Design review of a minibinder for the mini-circle protein

A tryptophan on a loop marks one edge of this site on the mini-circle protein from Actinomycetes. Beside it lies a helical surface where phenylalanines sit among arginines and glutamates.

Target sequence: MRLSAVTGILGFMPFAGEPAADRTDAFGLAVDYFSWFGSVLLRRLEGLTFEQQTASVVPTGWSALGLLKHSAATRRFWIRHVFAGGDVDFTWPGSPELEWEVSSDDTAERIVGFFRFEHAHAVEVLRGGDPEDVAVRDYGSGVRPTLAWILLHLLQDSARHAGHLDISRELTDGSTHLD

Starting minibinder: MSRFDVVVSDDLVIAVEADASNPIVSFGAELDRETGEVTVYPPGSDEIIEEALEAVLERGATEEEVERLREKLLS

Predicted starting complex, target first:
């Protein structure tokens, strides 16, 4: 239930921490939005118990902590493996469910640490590069993507998953307005 | 060959224990360079912490930042 017209009025204002509205460099602005989504995704898990973080609000679906693990793995794949050409282990080739699965050896701290590092590294690569830079590898497509493409792919993935986490959070403990 | 993956940016200093066979971080710490706030995920032994501090110093963290990290990470 919406509590007031005040929520409706405040709904059009920018969120705290959102990139500055007077930016004119489109690539740099998009990098700043991607960077900001790191805090957005993490905030959706704050204040939840481990049981809440690992429960699914859909019958056969993902958990919030599993989604964060996926988000870290996606950053590692596109930035460290594809763009930078690193021989890093992204552990889920052929078994995409393991990318989302919180196993008995996974703790919240380990998954959060995985996400925080991969996100920070991705932001550094994006800030240090040019949009026309070409990845070292293709991803099996026969085409090596540009840094601009990788940024937009990761940005849309992060934004879509932030929306998933918003719904999951409200269903879990009734929280809204997390930004 | 470094035991740690390290980022030193304008905004933050972060170090995690590298493990090519396991992407989940064994030790990690982050310093927000503007606020001085330190986040730990998960904690490490004193030996691992001191090695990580050397790694971040090599990558361009300041001695003041390394000391801030040491104060927060060592039990």
């Amino acid at each position: 239930m919406r509590l007031s017209a005040v929520t409706g009025i405040l709904g059009f204002m920018p969120f705290a921490g959102e990139p500055a509205a007077d930016r004119t460099d489109a690539f740099g602005l998009a990098v700043d939005y991607f960077s900001w989504f790191g805090s957005v995704l993490l905030r959706r898990l704050e204040g939840l118990t481990f049981e809440q973080q690992t429960a699914s609000v859909v019958p056969t679906g993902w958990s919030a902590l599993g989604l964060l693990k996926h988000s870290a793995a996606t950053r590692r794949f596109w930035i460290r493996h594809v763009f930078a050409g690193g021989d890093v282990d992204f552990t889920w080739p052929g078994s995409p469910e393991l990318e989302w699965e919180v196993s008995s050896d996974d703790t919240a701290e380990r998954i959060v640490g995985f996400f925080r590092f991969e996100h920070a590294h991705a932001v550094e690569v994006l800030r240090g590069g040019d949009p026309e830079d070409v990845a070292v590898r293709d991803y099996g497509s026969g085409v090596r993507p540009t840094l601009a493409w990788i940024l937009l792919h990761l940005l849309q993935d992060s934004a879509r998953h932030a929306g998933h986490l918003d719904i999951s959070r409200e269903l879990t403990d009734g929280s809204t307005h997390l930004d | 060959m470094s035991r740690f993956d390290v980022v030193v940016s304008d905004d933050l200093v972060i170090a995690v224990e590298a493990d090519a066979s396991n992407p989940i971080v064994s030790f990690g710490a982050e310093l927000d360079r503007e606020t001085g706030e330190v986040t730990v995920y998960p904690p490490g032994s004193d030996e691992i912490i001191e090695e990580a501090l050397e790694a971040v110093l090599e990558r361009g963290a300041t001695e003041e930042e390394v000391e801030r990290l040491r104060e927060k990470l060592l039990s």

All structures and binding outcomes here are computed, and none has been measured. Each step alters the baseline, the best binder design so far.

The first step puts threonine in place of Tyr41, a strand residue resting against the target's Gly113 and Arg116. Predicted binding is weaker. Threonine touches the target's Arg110 instead, and is probably too short to cover the surface that glycine leaves open.

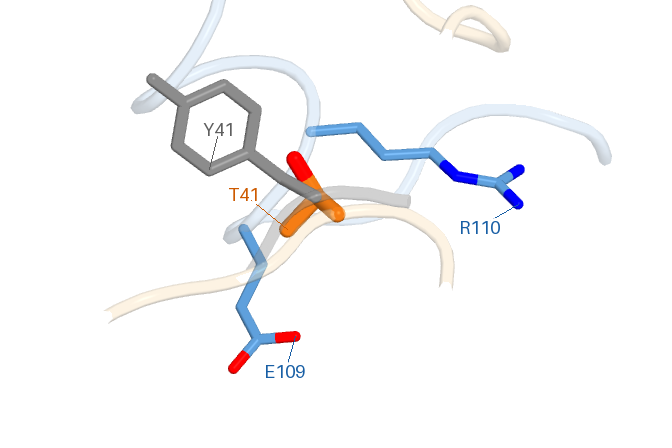
Threonine in place of Tyr41 near the target's Glu109 and Arg110, with the old side chain gray, the new one orange and target residues blue. Here and below, any dashes link polar atoms that lie close in one sampled model; only those that persist from model to model count as bonds in the text.

Next comes glutamate in place of Asp11, a loop residue forming a salt bridge with the target's Arg127. The substitution is predicted to be neutral and is not kept. The bridge survives, suggesting that either acid's length suits it.

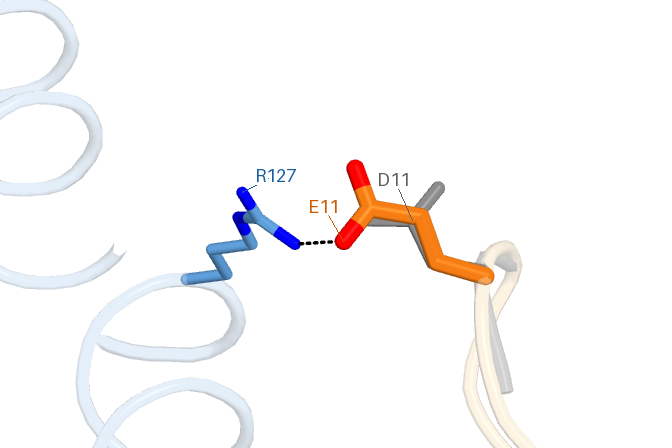
Glutamate in place of Asp11, with the target's Arg127.

The binder's Glu30, on a strand, pairs with the target's Arg116. Valine in its place is predicted to diminish binding. No reliable pose emerges, but valine has no charge with which to hold the arginine.

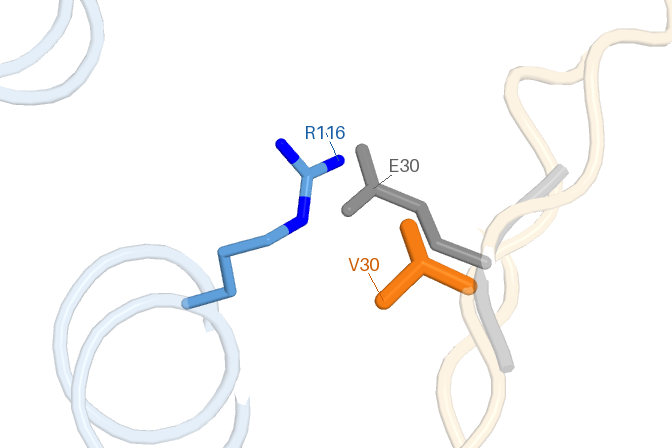
Valine in place of Glu30, with the target's Arg116.

Tyrosine in place of the same Glu30 is also tested against that salt bridge. It is expected to reduce affinity. The tyrosine touches the target's Gly113 and hydrogen bonds to its backbone, while the binder's Tyr41 gains contact with the target's Glu109. Both replacements remove the charge pair, which apparently outweighs these additions.

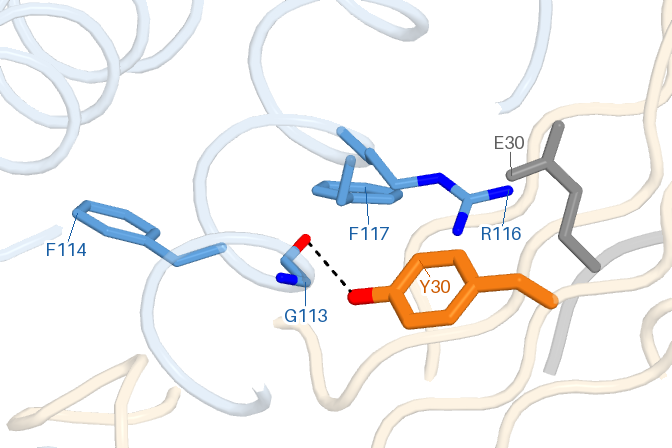
Tyrosine in place of Glu30, with the target's Gly113, Phe114, Arg116 and Phe117.

Glycine goes in place of Asp19, a loop residue that only grazes the target's Arg76. The result is a predicted loss, with an uncertain pose. So faint a contact explains little, though glycine may loosen the loop.

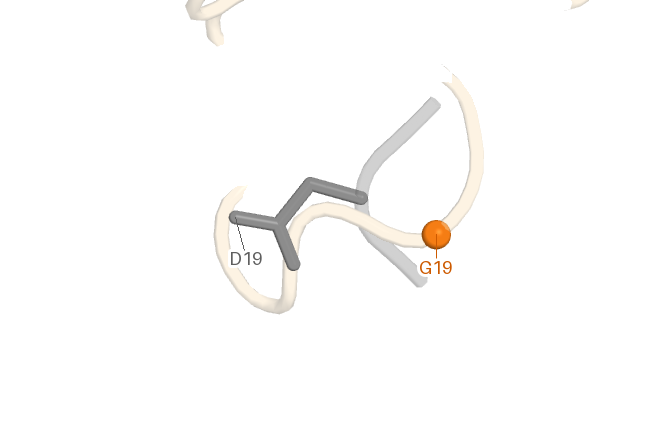
Glycine in place of Asp19, with no target residue close enough to draw.

The following step combines proline in place of Val25 with arginine in place of Lys72. The loop valine lies against the target's Gly113 and Phe114, while the helical lysine has no lasting target contact. The pair is predicted to boost binding greatly and becomes the baseline. Pro25 keeps the Phe114 contact, and its backbone and that of the binder's Ile24 now hydrogen bond to the target's Arg110. Arg72 makes no steady contact. Proline plausibly stiffens the loop in a useful shape, although neither substitution is tested alone.

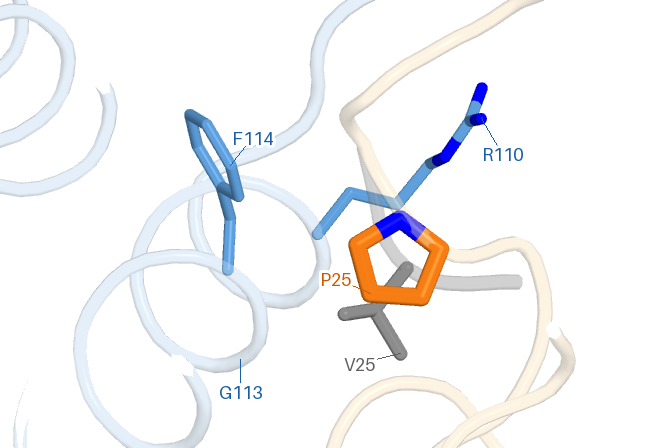
Proline in place of Val25, with the target's Arg110, Gly113 and Phe114.

In the same loop, Pro23 nestles against the target's Arg76, Trp92 and Phe114. Methionine in its place leaves predicted binding about the same, so proline stays. Methionine keeps those partners and reaches the target's Asp89, Phe90 and Thr91. The binder's Val7 gains contact with the target's Glu124, but its Ile24 loses Trp92. The wider reach may merely offset lost rigidity and packing.

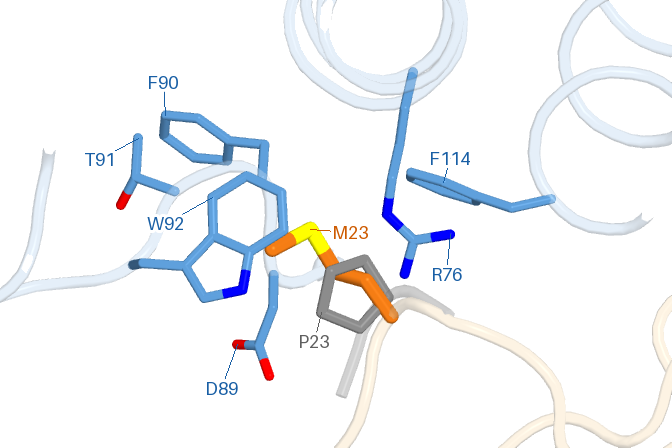
Methionine in place of Pro23, with the target's Arg76, Asp89, Phe90, Thr91, Trp92 and Phe114.

Methionine in place of Val16 comes together with glutamate in place of Ile24. The strand valine touches the target's Phe117, and the isoleucine meets its Lys69, Trp92, Arg110 and Phe114. The combination is predicted to be deleterious. Met16 still touches Phe117. Glu24 forms a salt bridge with Lys69, but loses the Arg110 contacts and sits near the target's Asp106. Repulsion between the acids is a possible cause, though methionine may contribute.

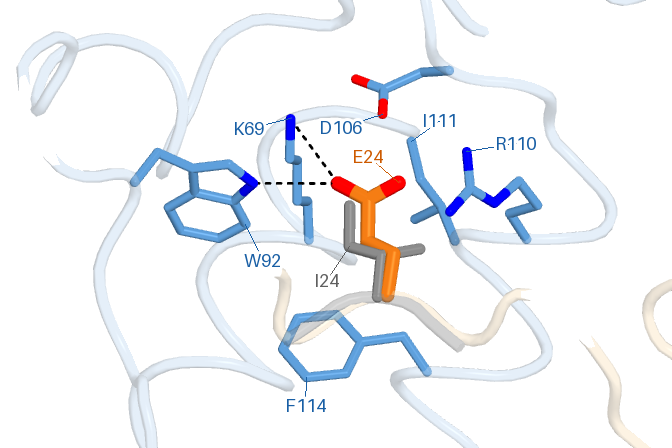
Glutamate in place of Ile24, with the target's Lys69, Trp92, Asp106, Arg110 and Phe114.

Another step pairs asparagine in place of Pro23 with tyrosine in place of Ser26. The proline touches the target's Arg76, Trp92 and Phe114, and the loop serine just brushes its Arg110. Predicted binding weakens. Asn23 makes a backbone hydrogen bond to Arg76 and touches the target's Asp89, but leaves both aromatic rings. Tyr26 lies against Arg110 and hydrogen bonds to the target's Asp105. Lost nonpolar packing may be responsible, though the two effects cannot be separated.

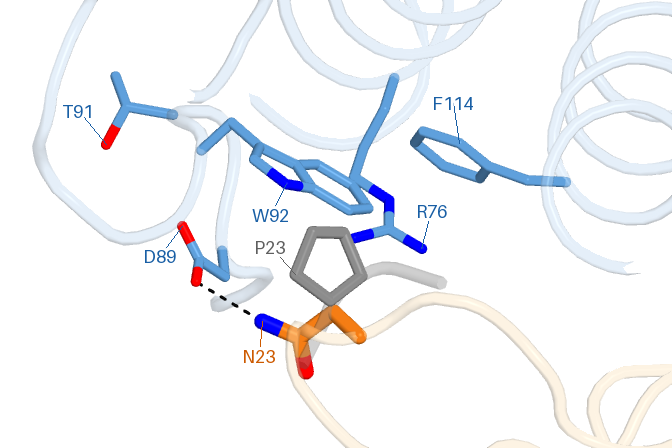
Asparagine in place of Pro23, with the target's Arg76, Asp89, Thr91, Trp92 and Phe114.

The binder's Ile14 sits on a strand against the target's Phe117. Glutamate in its place brings a large predicted loss. The model finds no dependable pose, and the likely cost is burying a charge against an aromatic ring.

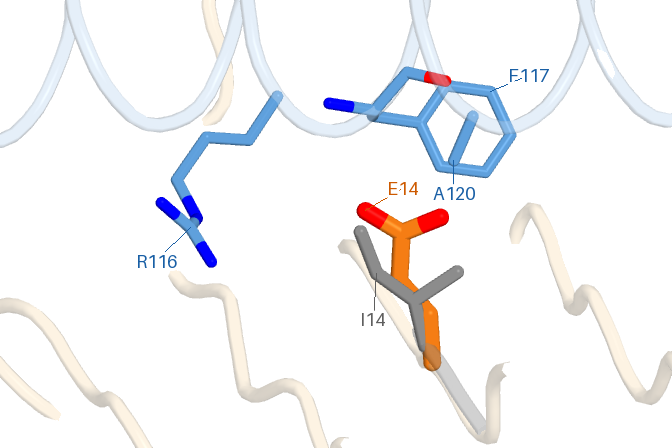
Glutamate in place of Ile14, laid onto the earlier pose, with the target's Arg116, Phe117 and Ala120.

Glutamine then goes in place of Pro25, which touches the target's Phe114 and bonds through its backbone to Arg110. This is expected to reduce affinity sharply. Glutamine trades both contacts for a hydrogen bond to the target's Asp106. The binder's Pro23 and Ile24 lose the target's Trp92, and its Tyr41 loses Arg116. Its Thr39 and Arg59 newly meet the target's Glu109 and Glu124, respectively. The whole binder seems to shift without the proline.

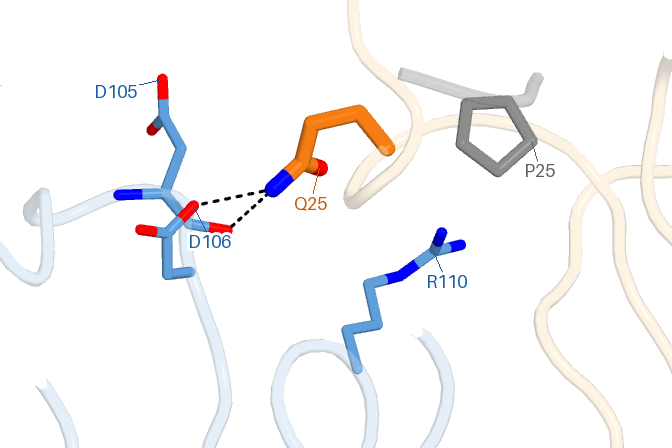
Glutamine in place of Pro25, with the old binder laid onto the new pose and the target's Asp105, Asp106 and Arg110 drawn.

Aspartate in place of Leu12 is combined with asparagine in place of Ala20. The strand leucine lightly touches the target's Ala120, and the loop alanine skims its Asp89. Predicted binding is much weaker. Both contacts remain marginal and do not explain the result. Aspartate might destabilize the strand, but neither substitution is isolated.

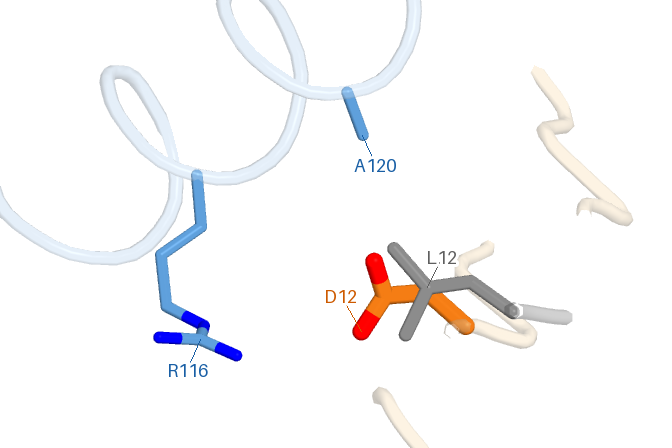
Aspartate in place of Leu12, with the target's Arg116 and Ala120.

Methionine is tried in place of Pro25, the partner of the target's Arg110 and Phe114. It is predicted to diminish binding severely, and no trustworthy pose results. Since polar and nonpolar replacements both fare poorly, proline's compact, constraining ring probably matters more than hydrophobicity alone.

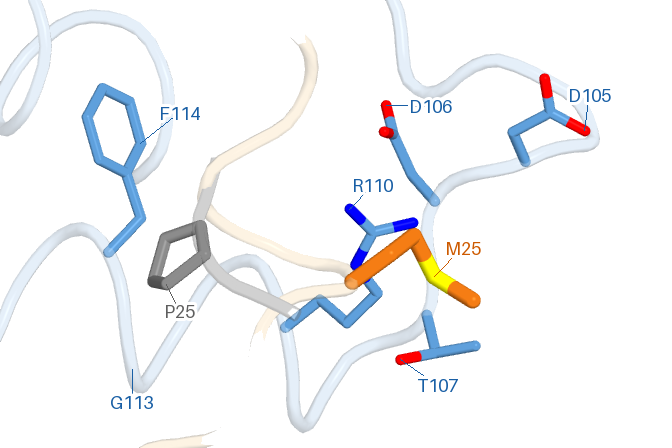
Methionine in place of Pro25, laid onto the earlier pose, with the target's Asp105, Asp106, Arg110 and Phe114.

Valine goes in place of Ile24, which contacts the target's Lys69, Trp92, Arg110 and Phe114. The substitution is predicted to be beneficial and joins the baseline. Valine retains Phe114 and Arg110, including the backbone hydrogen bond, while giving up Lys69 and Trp92. The smaller nonpolar side chain may let the loop settle more comfortably.

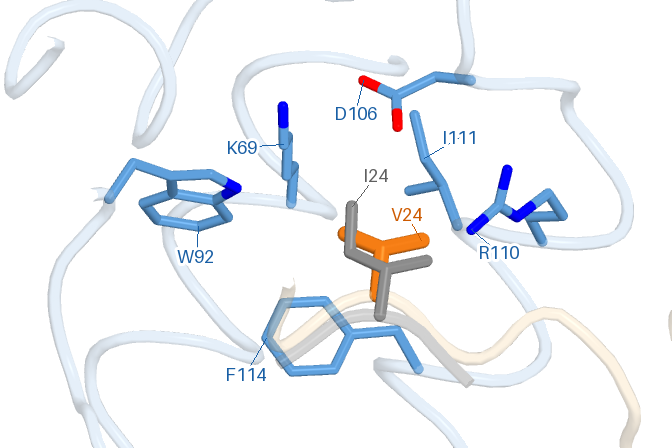
Valine in place of Ile24, with the target's Lys69, Trp92, Arg110, Ile111 and Phe114.

The binder's Pro42, in another loop, leans on the target's Arg110. Glycine in its place gives a predicted gain and is carried forward. It hardly contacts Arg110 or the target's Glu109. The binder's Val24 now reaches the target's Ile111, and the backbone hydrogen bonding to Arg110 passes from Val24 and Pro25 to Ser26. Removing the ring may relieve crowding or backbone strain.

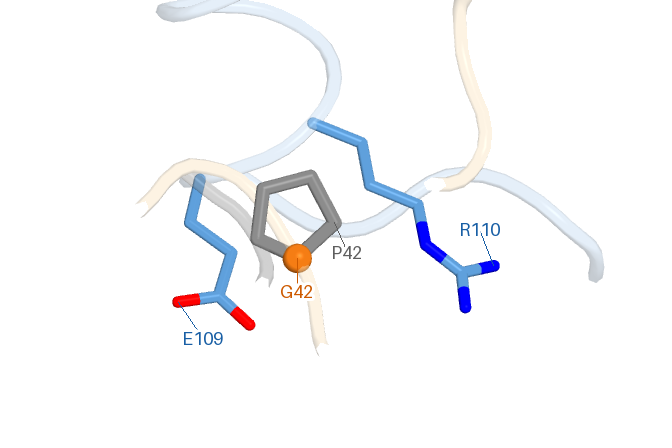
Glycine in place of Pro42, with the target's Glu109 and Arg110.

Alanine follows in place of Gly42, which only skirts the target's Glu109 and Arg110. No real change in binding is predicted, and glycine stays. Alanine touches Arg110, while the binder's Val24 loses Ile111 and its Ser26 loses the hydrogen bond. This suggests that the earlier gain owes more to removing proline than to those particular contacts.

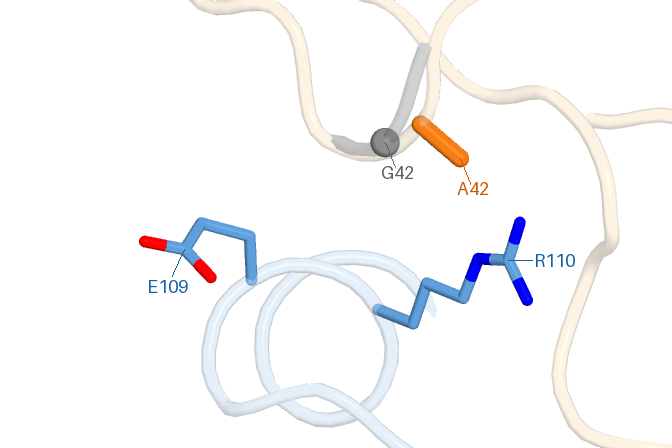
Alanine in place of Gly42, with the target's Glu109 and Arg110.

The best design carries Val24, Pro25, Gly42 and Arg72. Its predicted binding is far stronger than that of the starting design, and its interface is modelled with confidence.

Final sequence: MSRFDVVVSDDLVIAVEADASNPVPSFGAELDRETGEVTVYGPGSDEIIEEALEAVLERGATEEEVERLRERLLS

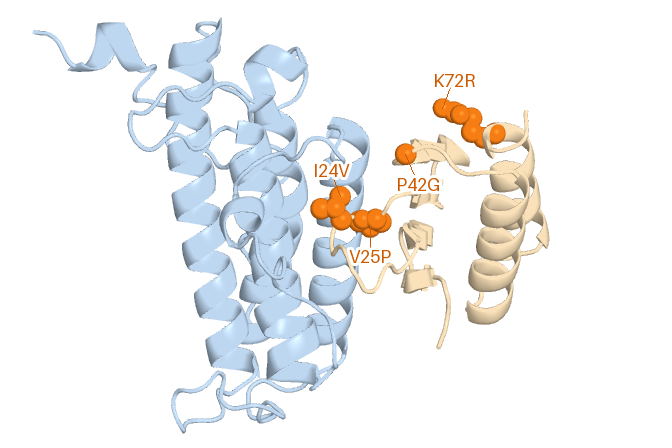
The final complex, with the target pale blue, the binder pale orange and side chains that differ from the start as orange spheres.

For this target, the predictions favor a nonpolar center with charge pairs around it. The binder's Val7, Ile14 and Val16 cover the target's Phe117, while Pro23, Val24 and Pro25 gather around its Phe114. The preferred choices are proline at binder position 25, valine at 24, proline or methionine at 23, and glycine or alanine at 42. Tyrosine at 41 suits the surface over the target's Gly113, and glutamate at 30 suits its Arg116. The binder's Asp5 also pairs with the target's Arg80, though that position is untested.

The predictions argue against a charge at binder position 14, long flexible side chains at 25, proline at 42, glycine at 19 and loss of the acid at 30. Acids at 12 and 24 and asparagine at 23 are suspect, on evidence from paired substitutions only. Extra contacts alone are a poor guide to predicted affinity here.